# Editing a minibinder against a Deinococcus Nudix hydrolase domain-containing protein

Target, a Nudix hydrolase domain-containing protein from Deinococcus: MFRRKDFYVNARAVIEREGEHGREVLLQVRAKPGQPRTLELPGGQLDPFESIPAALRREVMEETGLTVTAFLDDPRATTSSAPGGDVECLTPAFVYQTTRGPVDSVGFFFRVQASGEPLTRGDHAEAPRWVPVRDLRTQVQTRPEDFNWLTLAALRHLYAHPWADA

Starting minibinder: MDVSGMSEDEKFELKKKLYREMRRQSKRLHMELAEQGLSRREIFRSLRRFMREFRERNPGIFSEEEFEDLVRRIEVDLFDGEPLED

This is the structural model for those sequences.
Amino acid sequence: MFRRKDFYVNARAVIEREGEHGREVLLQVRAKPGQPRTLELPGGQLDPFESIPAALRREVMEETGLTVTAFLDDPRATTSSAPGGDVECLTPAFVYQTTRGPVDSVGFFFRVQASGEPLTRGDHAEAPRWVPVRDLRTQVQTRPEDFNWLTLAALRHLYAHPWADA
Amino acid sequence: MDVSGMSEDEKFELKKKLYREMRRQSKRLHMELAEQGLSRREIFRSLRRFMREFRERNPGIFSEEEFEDLVRRIEVDLFDGEPLED
Repeated sequence: MFRRKDFYVNARAVIEREGEHGREVLLQVRAKPGQPRTLELPGGQLDPFESIPAALRREVMEETGLTVTAFLDDPRATTSSAPGGDVECLTPAFVYQTTRGPVDSVGFFFRVQASGEPLTRGDHAEAPRWVPVRDLRTQVQTRPEDFNWLTLAALRHLYAHPWADA
Repeated sequence: MDVSGMSEDEKFELKKKLYREMRRQSKRLHMELAEQGLSRREIFRSLRRFMREFRERNPGIFSEEEFEDLVRRIEVDLFDGEPLED
């Protein structure tokens, strides 16, 4: 039977800091058993009825051990409660949608700051490192195969817009 | 666990809590079995058994349809939607 496909929803983080040599982004090695070990940005699926910012904070904590302290692009979140339900509205940094691939999904990227030291090994993630934004541009251009394909799309999007020059 | 007498709101919050626990334990089991060298298919079967047993320990919480949808969410997360074929 062709079951009605679930449409999976994700929250993912561009974790940024100001380093000694300029702005840096946290990357980690995707460490899912039986899958390629590629570089990725942290994130994952929302739990049912989970607030998008809550899912982002949870995924960052589970994978990296870091605590999100600020959203660099104000999400301008509002909440509404009514007899029919509770709704949260917000603005992510950007939205992605898989338009072909193994999973029918949409996701929300947030640019954030976080505190703590990244775990050497988190949930399906390891070997975290802070990479200067300018060095990462070159790697994206010359070695795209180093990256998980969703992360590659996100980085290409970020470099197509005024992110690296800020 | 006896859910008779719970309000619909209380049941809703319990469902969320139990799903989060099942997901967390499933992810841990996945990593442990892979570390032991089990095949992808063996891990898949073990995870399904675990989740069914989890449901049985929490009767009256998830309908069959709800449970099947939640299992699929976890499987997609852990296996990135890839088919079970090797």

All structures and binding effects described here are computational predictions, not measurements.

## The binder's helices around the target's D47–F49 loop

The first mutant is Y19M/L78E. In the starting design, our initial parent, Y19 on helix 1 rests against the target's D47 and P48, while L78 on helix 3 grazes the target's K32, Q35 and H124. Our model suggests that Y19M/L78E severely hinders recognition of the target. No reliable bound arrangement emerges, so there are no new contacts to inspect. Losing an aromatic ring or adding a charge at the interface could each be costly, and this mutant cannot separate the two.

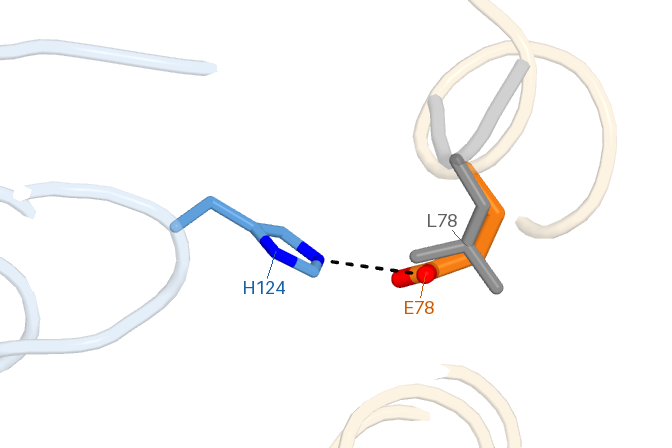
L78E near the target's H124, with the old side chain in gray, the new one in orange and target residues in blue. In every panel, a dashed line is a polar contact in that particular model; a bond that most other predictions lack is treated as absent in the text.

K16Y replaces a helix 1 lysine that only brushes the target's P48 and F49. Swap in K16Y and the design ends up a weaker binder in the prediction. The tyrosine settles against both target residues, but the binder's R20 loses its salt bridge to the target's D47. Accommodating the ring may cost more in charge pairing than it returns in packing.

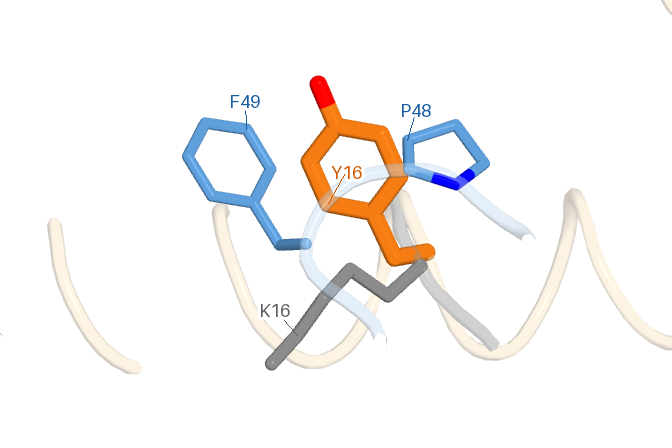
K16Y beside the target's P48 and F49.

K16F/E35Q changes the same lysine and also neutralizes E35, a helix 1 residue that forms a salt bridge with the target's R121. Predicted binding with K16F/E35Q worsens. The binder cannot be placed with confidence, so contacts offer no explanation. Both mutants with a ring at position 16 lose ground, although here E35Q may share the responsibility.

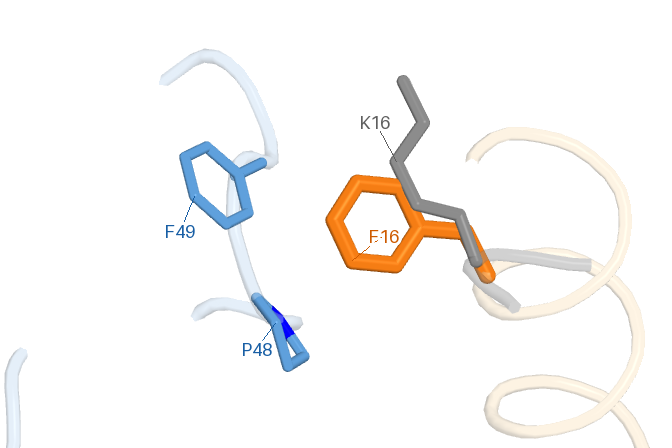
K16F beside the target's P48 and F49.

In F12W/E68V, the first edit enlarges a helix 1 ring that lies against the target's F49, and the second removes a helix 3 charge with no lasting target contact. With F12W/E68V, the modelled complex seems more loosely bound. W12 still meets the target's F49, V68 makes no steady contact, and the binder's L70 now leans on the target's P48. These contacts do not explain the loss or assign it to either edit.

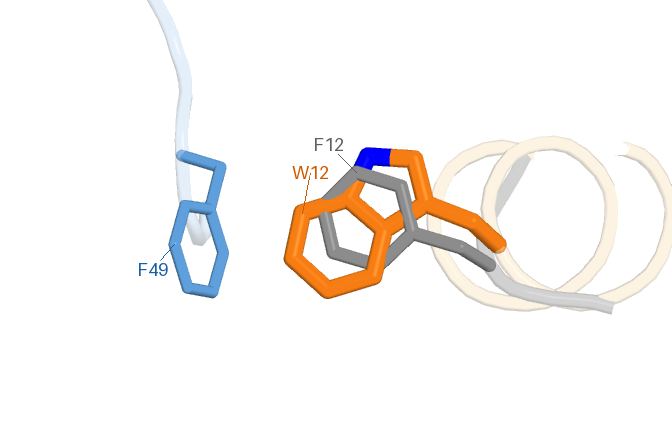
F12W next to the target's F49.

I61V shortens a binder loop residue that has no stable contact with the target. After I61V, the predicted affinity for the target is about the same. Valine finds no partner either, and the binder's D80 stops resting against the target's Q35, apparently at little cost. The starting design remains the parent.

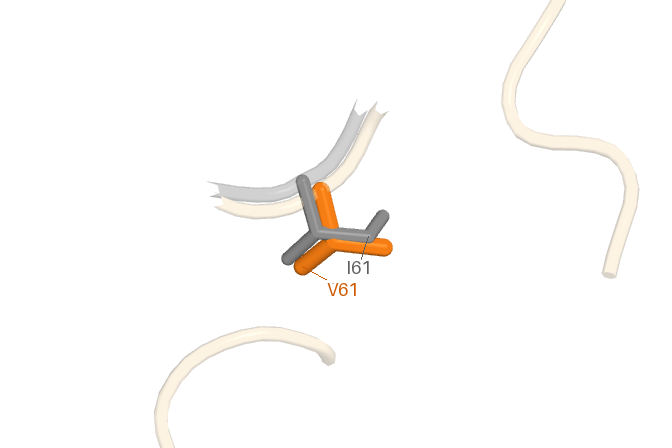
I61V, with no target residue close enough to be drawn.

L70A trims a helix 3 leucine that just reaches the target's P48. Our model suggests that L70A enhances recognition of the target. The alanine has no steady target contact, so no new interaction accounts for the gain. Alanine favors helices, and its small size may let neighboring residues sit more comfortably against the target. This mutant becomes the parent.

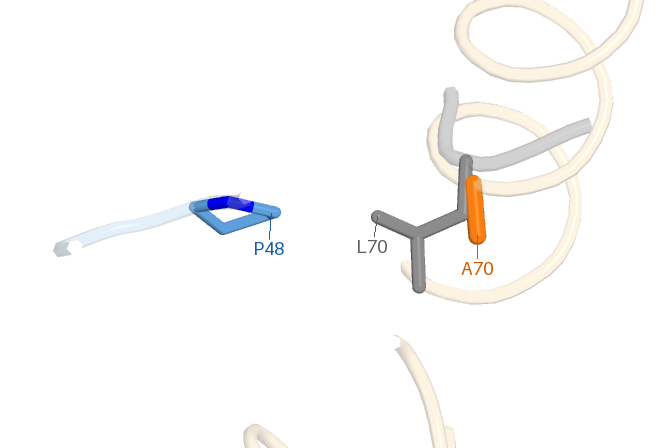
L70A near the target's P48.

Y19F removes the hydroxyl from the binder ring that lies against the target's D47 and P48. Swap in Y19F and the result is predicted to be a weaker binder than the new parent. Phenylalanine keeps both contacts, which suggests that the hydroxyl itself contributes. It may suit the polar surroundings of the target's D47, though no specific hydrogen bond is evident.

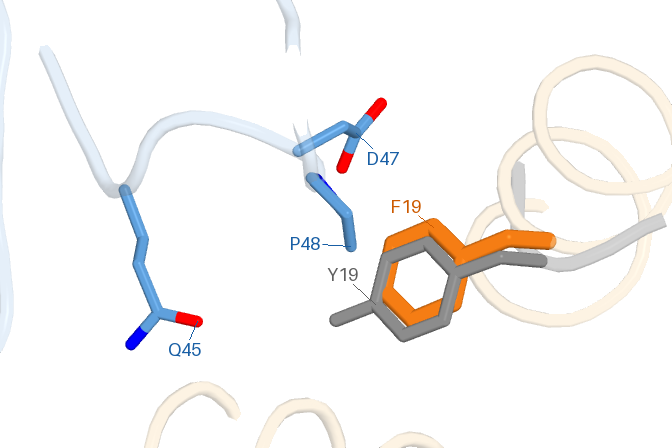
Y19F with the target's Q45, D47 and P48.

## Helix 1 and the target's charged side chains

E35R reverses the charge of the binder residue paired with the target's R121. Predicted binding with E35R roughly holds. The arginine has no lasting target contact, so the salt bridge appears dispensable in this parent, perhaps because water competes well for both charges. The edit is not carried forward.

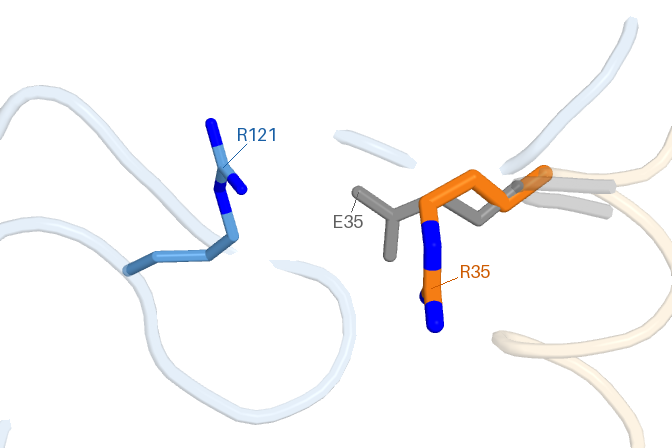
E35R near the target's R121.

Q25R adds a positive charge at a helix 1 position with no regular partner on the target. With Q25R, the modelled complex seems about as tightly bound. R25 also stays out of steady contact, which probably explains why it matters so little. The parent is unchanged.

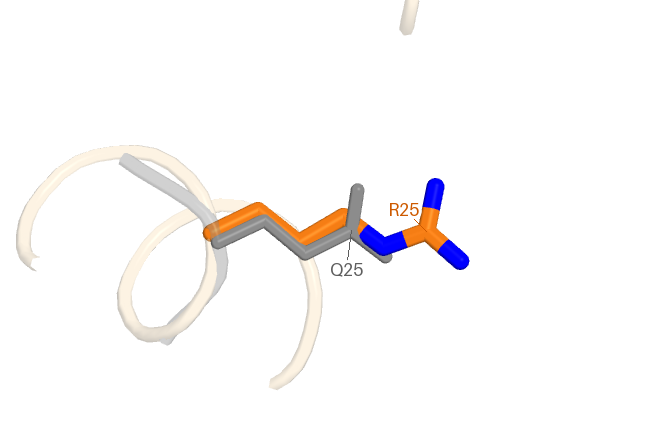
Q25R, with no target residue near enough to be shown.

R23A removes a helix 1 arginine that lies against the target's D47 and R58 and forms salt bridges with its D47 and E62. After R23A, the computed affinity for the target is lower. Alanine keeps none of these contacts. The binder's R20 gains a salt bridge to the target's E50 and comes up against the target's positively charged R58, but this does not make up the loss. Pairing with the acidic residues seems to repay R23 for sitting near a like charge, and the parent keeps it.

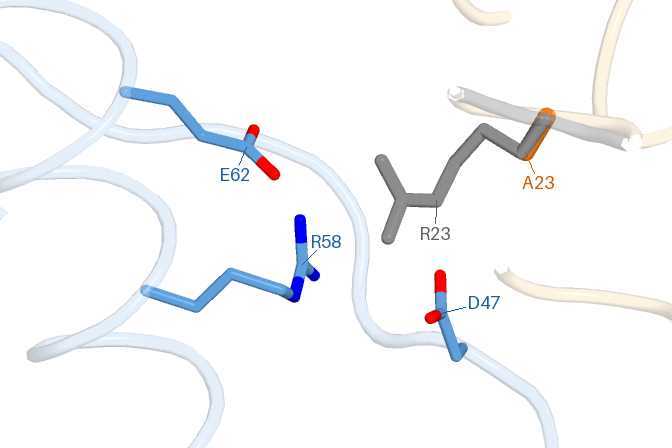
R23A with the target's D47, R58 and E62.

## The target's K32–Q35 loop, Y8 strand and H124 loop

L78Y puts a large ring on helix 3, where the parent's leucine lightly touches the target's K32 and H124. Our model suggests that L78Y hinders recognition of the target. Yet the tyrosine lies against H124 and makes a backbone hydrogen bond with the target's Q35. The contacts alone do not explain the result, though the ring may be too bulky to fit between these loops without strain.

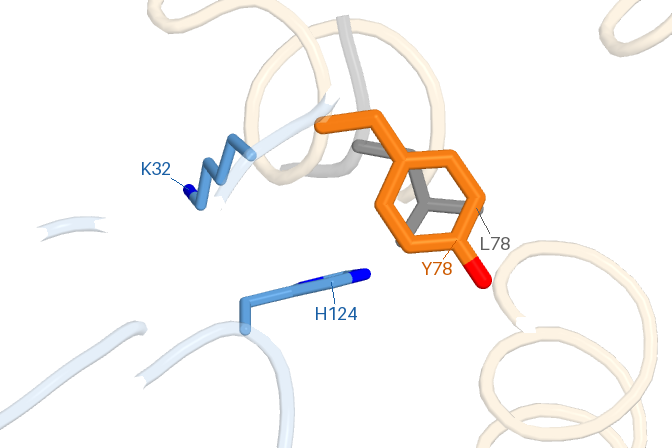
L78Y with the target's K32 and H124.

A34G removes a helix 1 methyl group that sits against the target's P33. Swap in A34G and the design is expected to end up a stronger binder. Glycine only skims P33. It usually destabilizes a helix, so the extra room or flexibility here may help the rest of the binder settle enough to offset that cost. The parent now carries A34G/L70A.

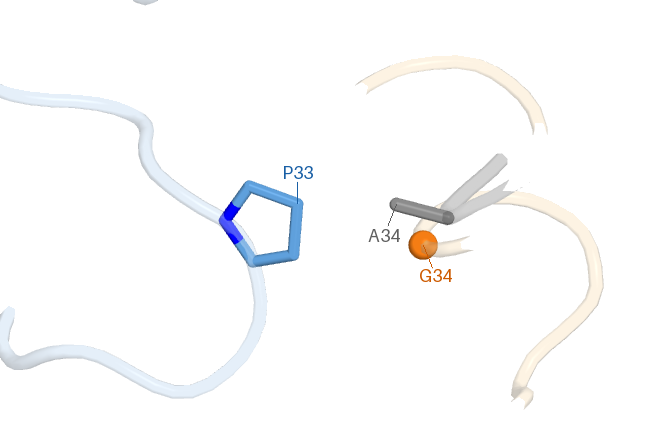
A34G beside the target's P33.

R73Y replaces a helix 3 arginine that lies along the target's Y8 and P48 and makes a backbone hydrogen bond with its Q45. Binding with R73Y worsens in the prediction. Of those target partners, the tyrosine retains only Y8. A long, flexible arginine can probably span this site in a way that a rigid ring cannot.

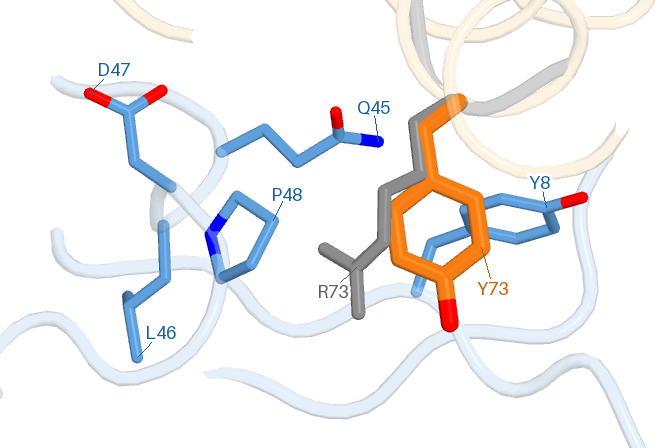
R73Y among the target's Y8, Q45, L46, D47 and P48.

R23H/M31Q makes two edits on helix 1. In the parent, R23 forms salt bridges with the target's D47 and E62, and M31 rests on the target's D123 and H124. With R23H/M31Q, the predicted complex seems more loosely bound. H23 is left with a hydrogen bond to D47, and Q31 touches only H124. Elsewhere, the binder's R20 pairs with the target's E50, and the binder's K27 pairs with the target's E59 while approaching its like-charged R58. Loss of the R23 salt bridges is a plausible cause, as with R23A, but M31Q may contribute.

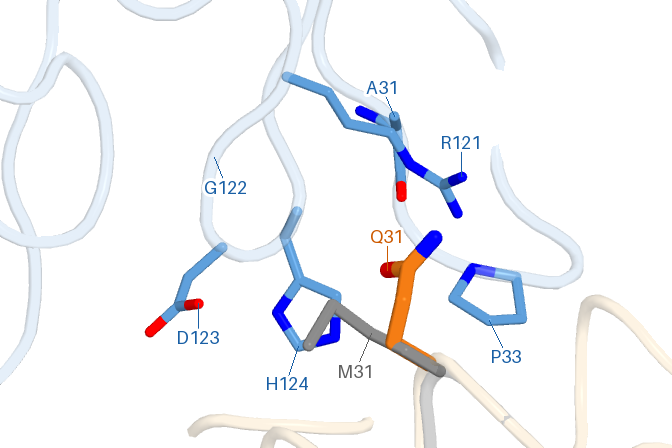
M31Q with nearby target residues, including P33, R121, D123 and H124.

E35D/L78N shortens an acidic side chain on helix 1 and makes a helix 3 position polar. In this parent, E35 has no steady target contact, and L78 only grazes the target's K32, Q35 and H124. After E35D/L78N, the predicted affinity for the target is higher, and both edits are kept. D35 forms a salt bridge with the target's R121, and N78 nestles against the target's H124. The binder's R24 and R28 gain salt bridges to the target's D123, and the binder's M31 reaches R121, while the binder's K27 gives up its bridge to the target's E62. A closer fit along the target's R121–H124 loop may explain the gain, but neither edit can take the credit alone.

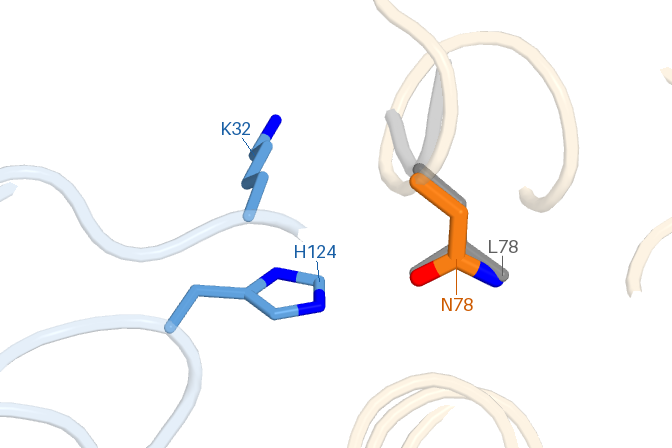
L78N with the target's K32 and H124.

## The interface as a whole

The best design carries A34G/E35D/L70A/L78N. It is predicted to bind far better than the starting design, and its interface is modelled with confidence.

Final sequence: MDVSGMSEDEKFELKKKLYREMRRQSKRLHMELGDQGLSRREIFRSLRRFMREFRERNPGIFSEEEFEDAVRRIEVDNFDGEPLED

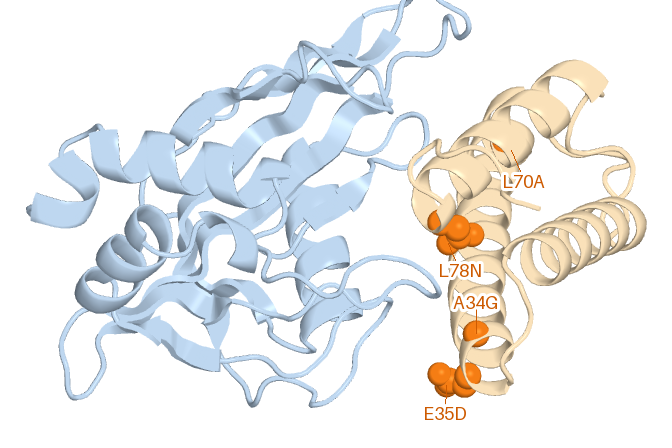
The whole final complex, with the target in pale blue, the binder in pale orange and the side chains that differ from the start as orange spheres.

The predictions favor a binder whose helix 1 offers both rings and positive charges to the target's D47–F49 loop. That means phenylalanine at 12, tyrosine with its hydroxyl at 19, and arginine at 23 to reach the target's D47 and E62, with R20 alongside. Farther along the binder, R24, K27, R28, H30, M31 and D35 engage the target's R121–H124 loop. On helix 3, arginine is preferred to tyrosine at 73, while V76 covers the target's Y8 and V103. Just beyond that helix, the binder's D80 pairs with the target's R30 and K32. Several of these contacts are never edited, so their individual worth is unknown.

Around them, the predictions favor modest side chains on the binder: glycine at 34, alanine at 70, and aspartate at 35 together with asparagine at 78. They disfavor aromatic rings at 16, tyrosine at 78, and shorter replacements for R23 that give up its salt bridges.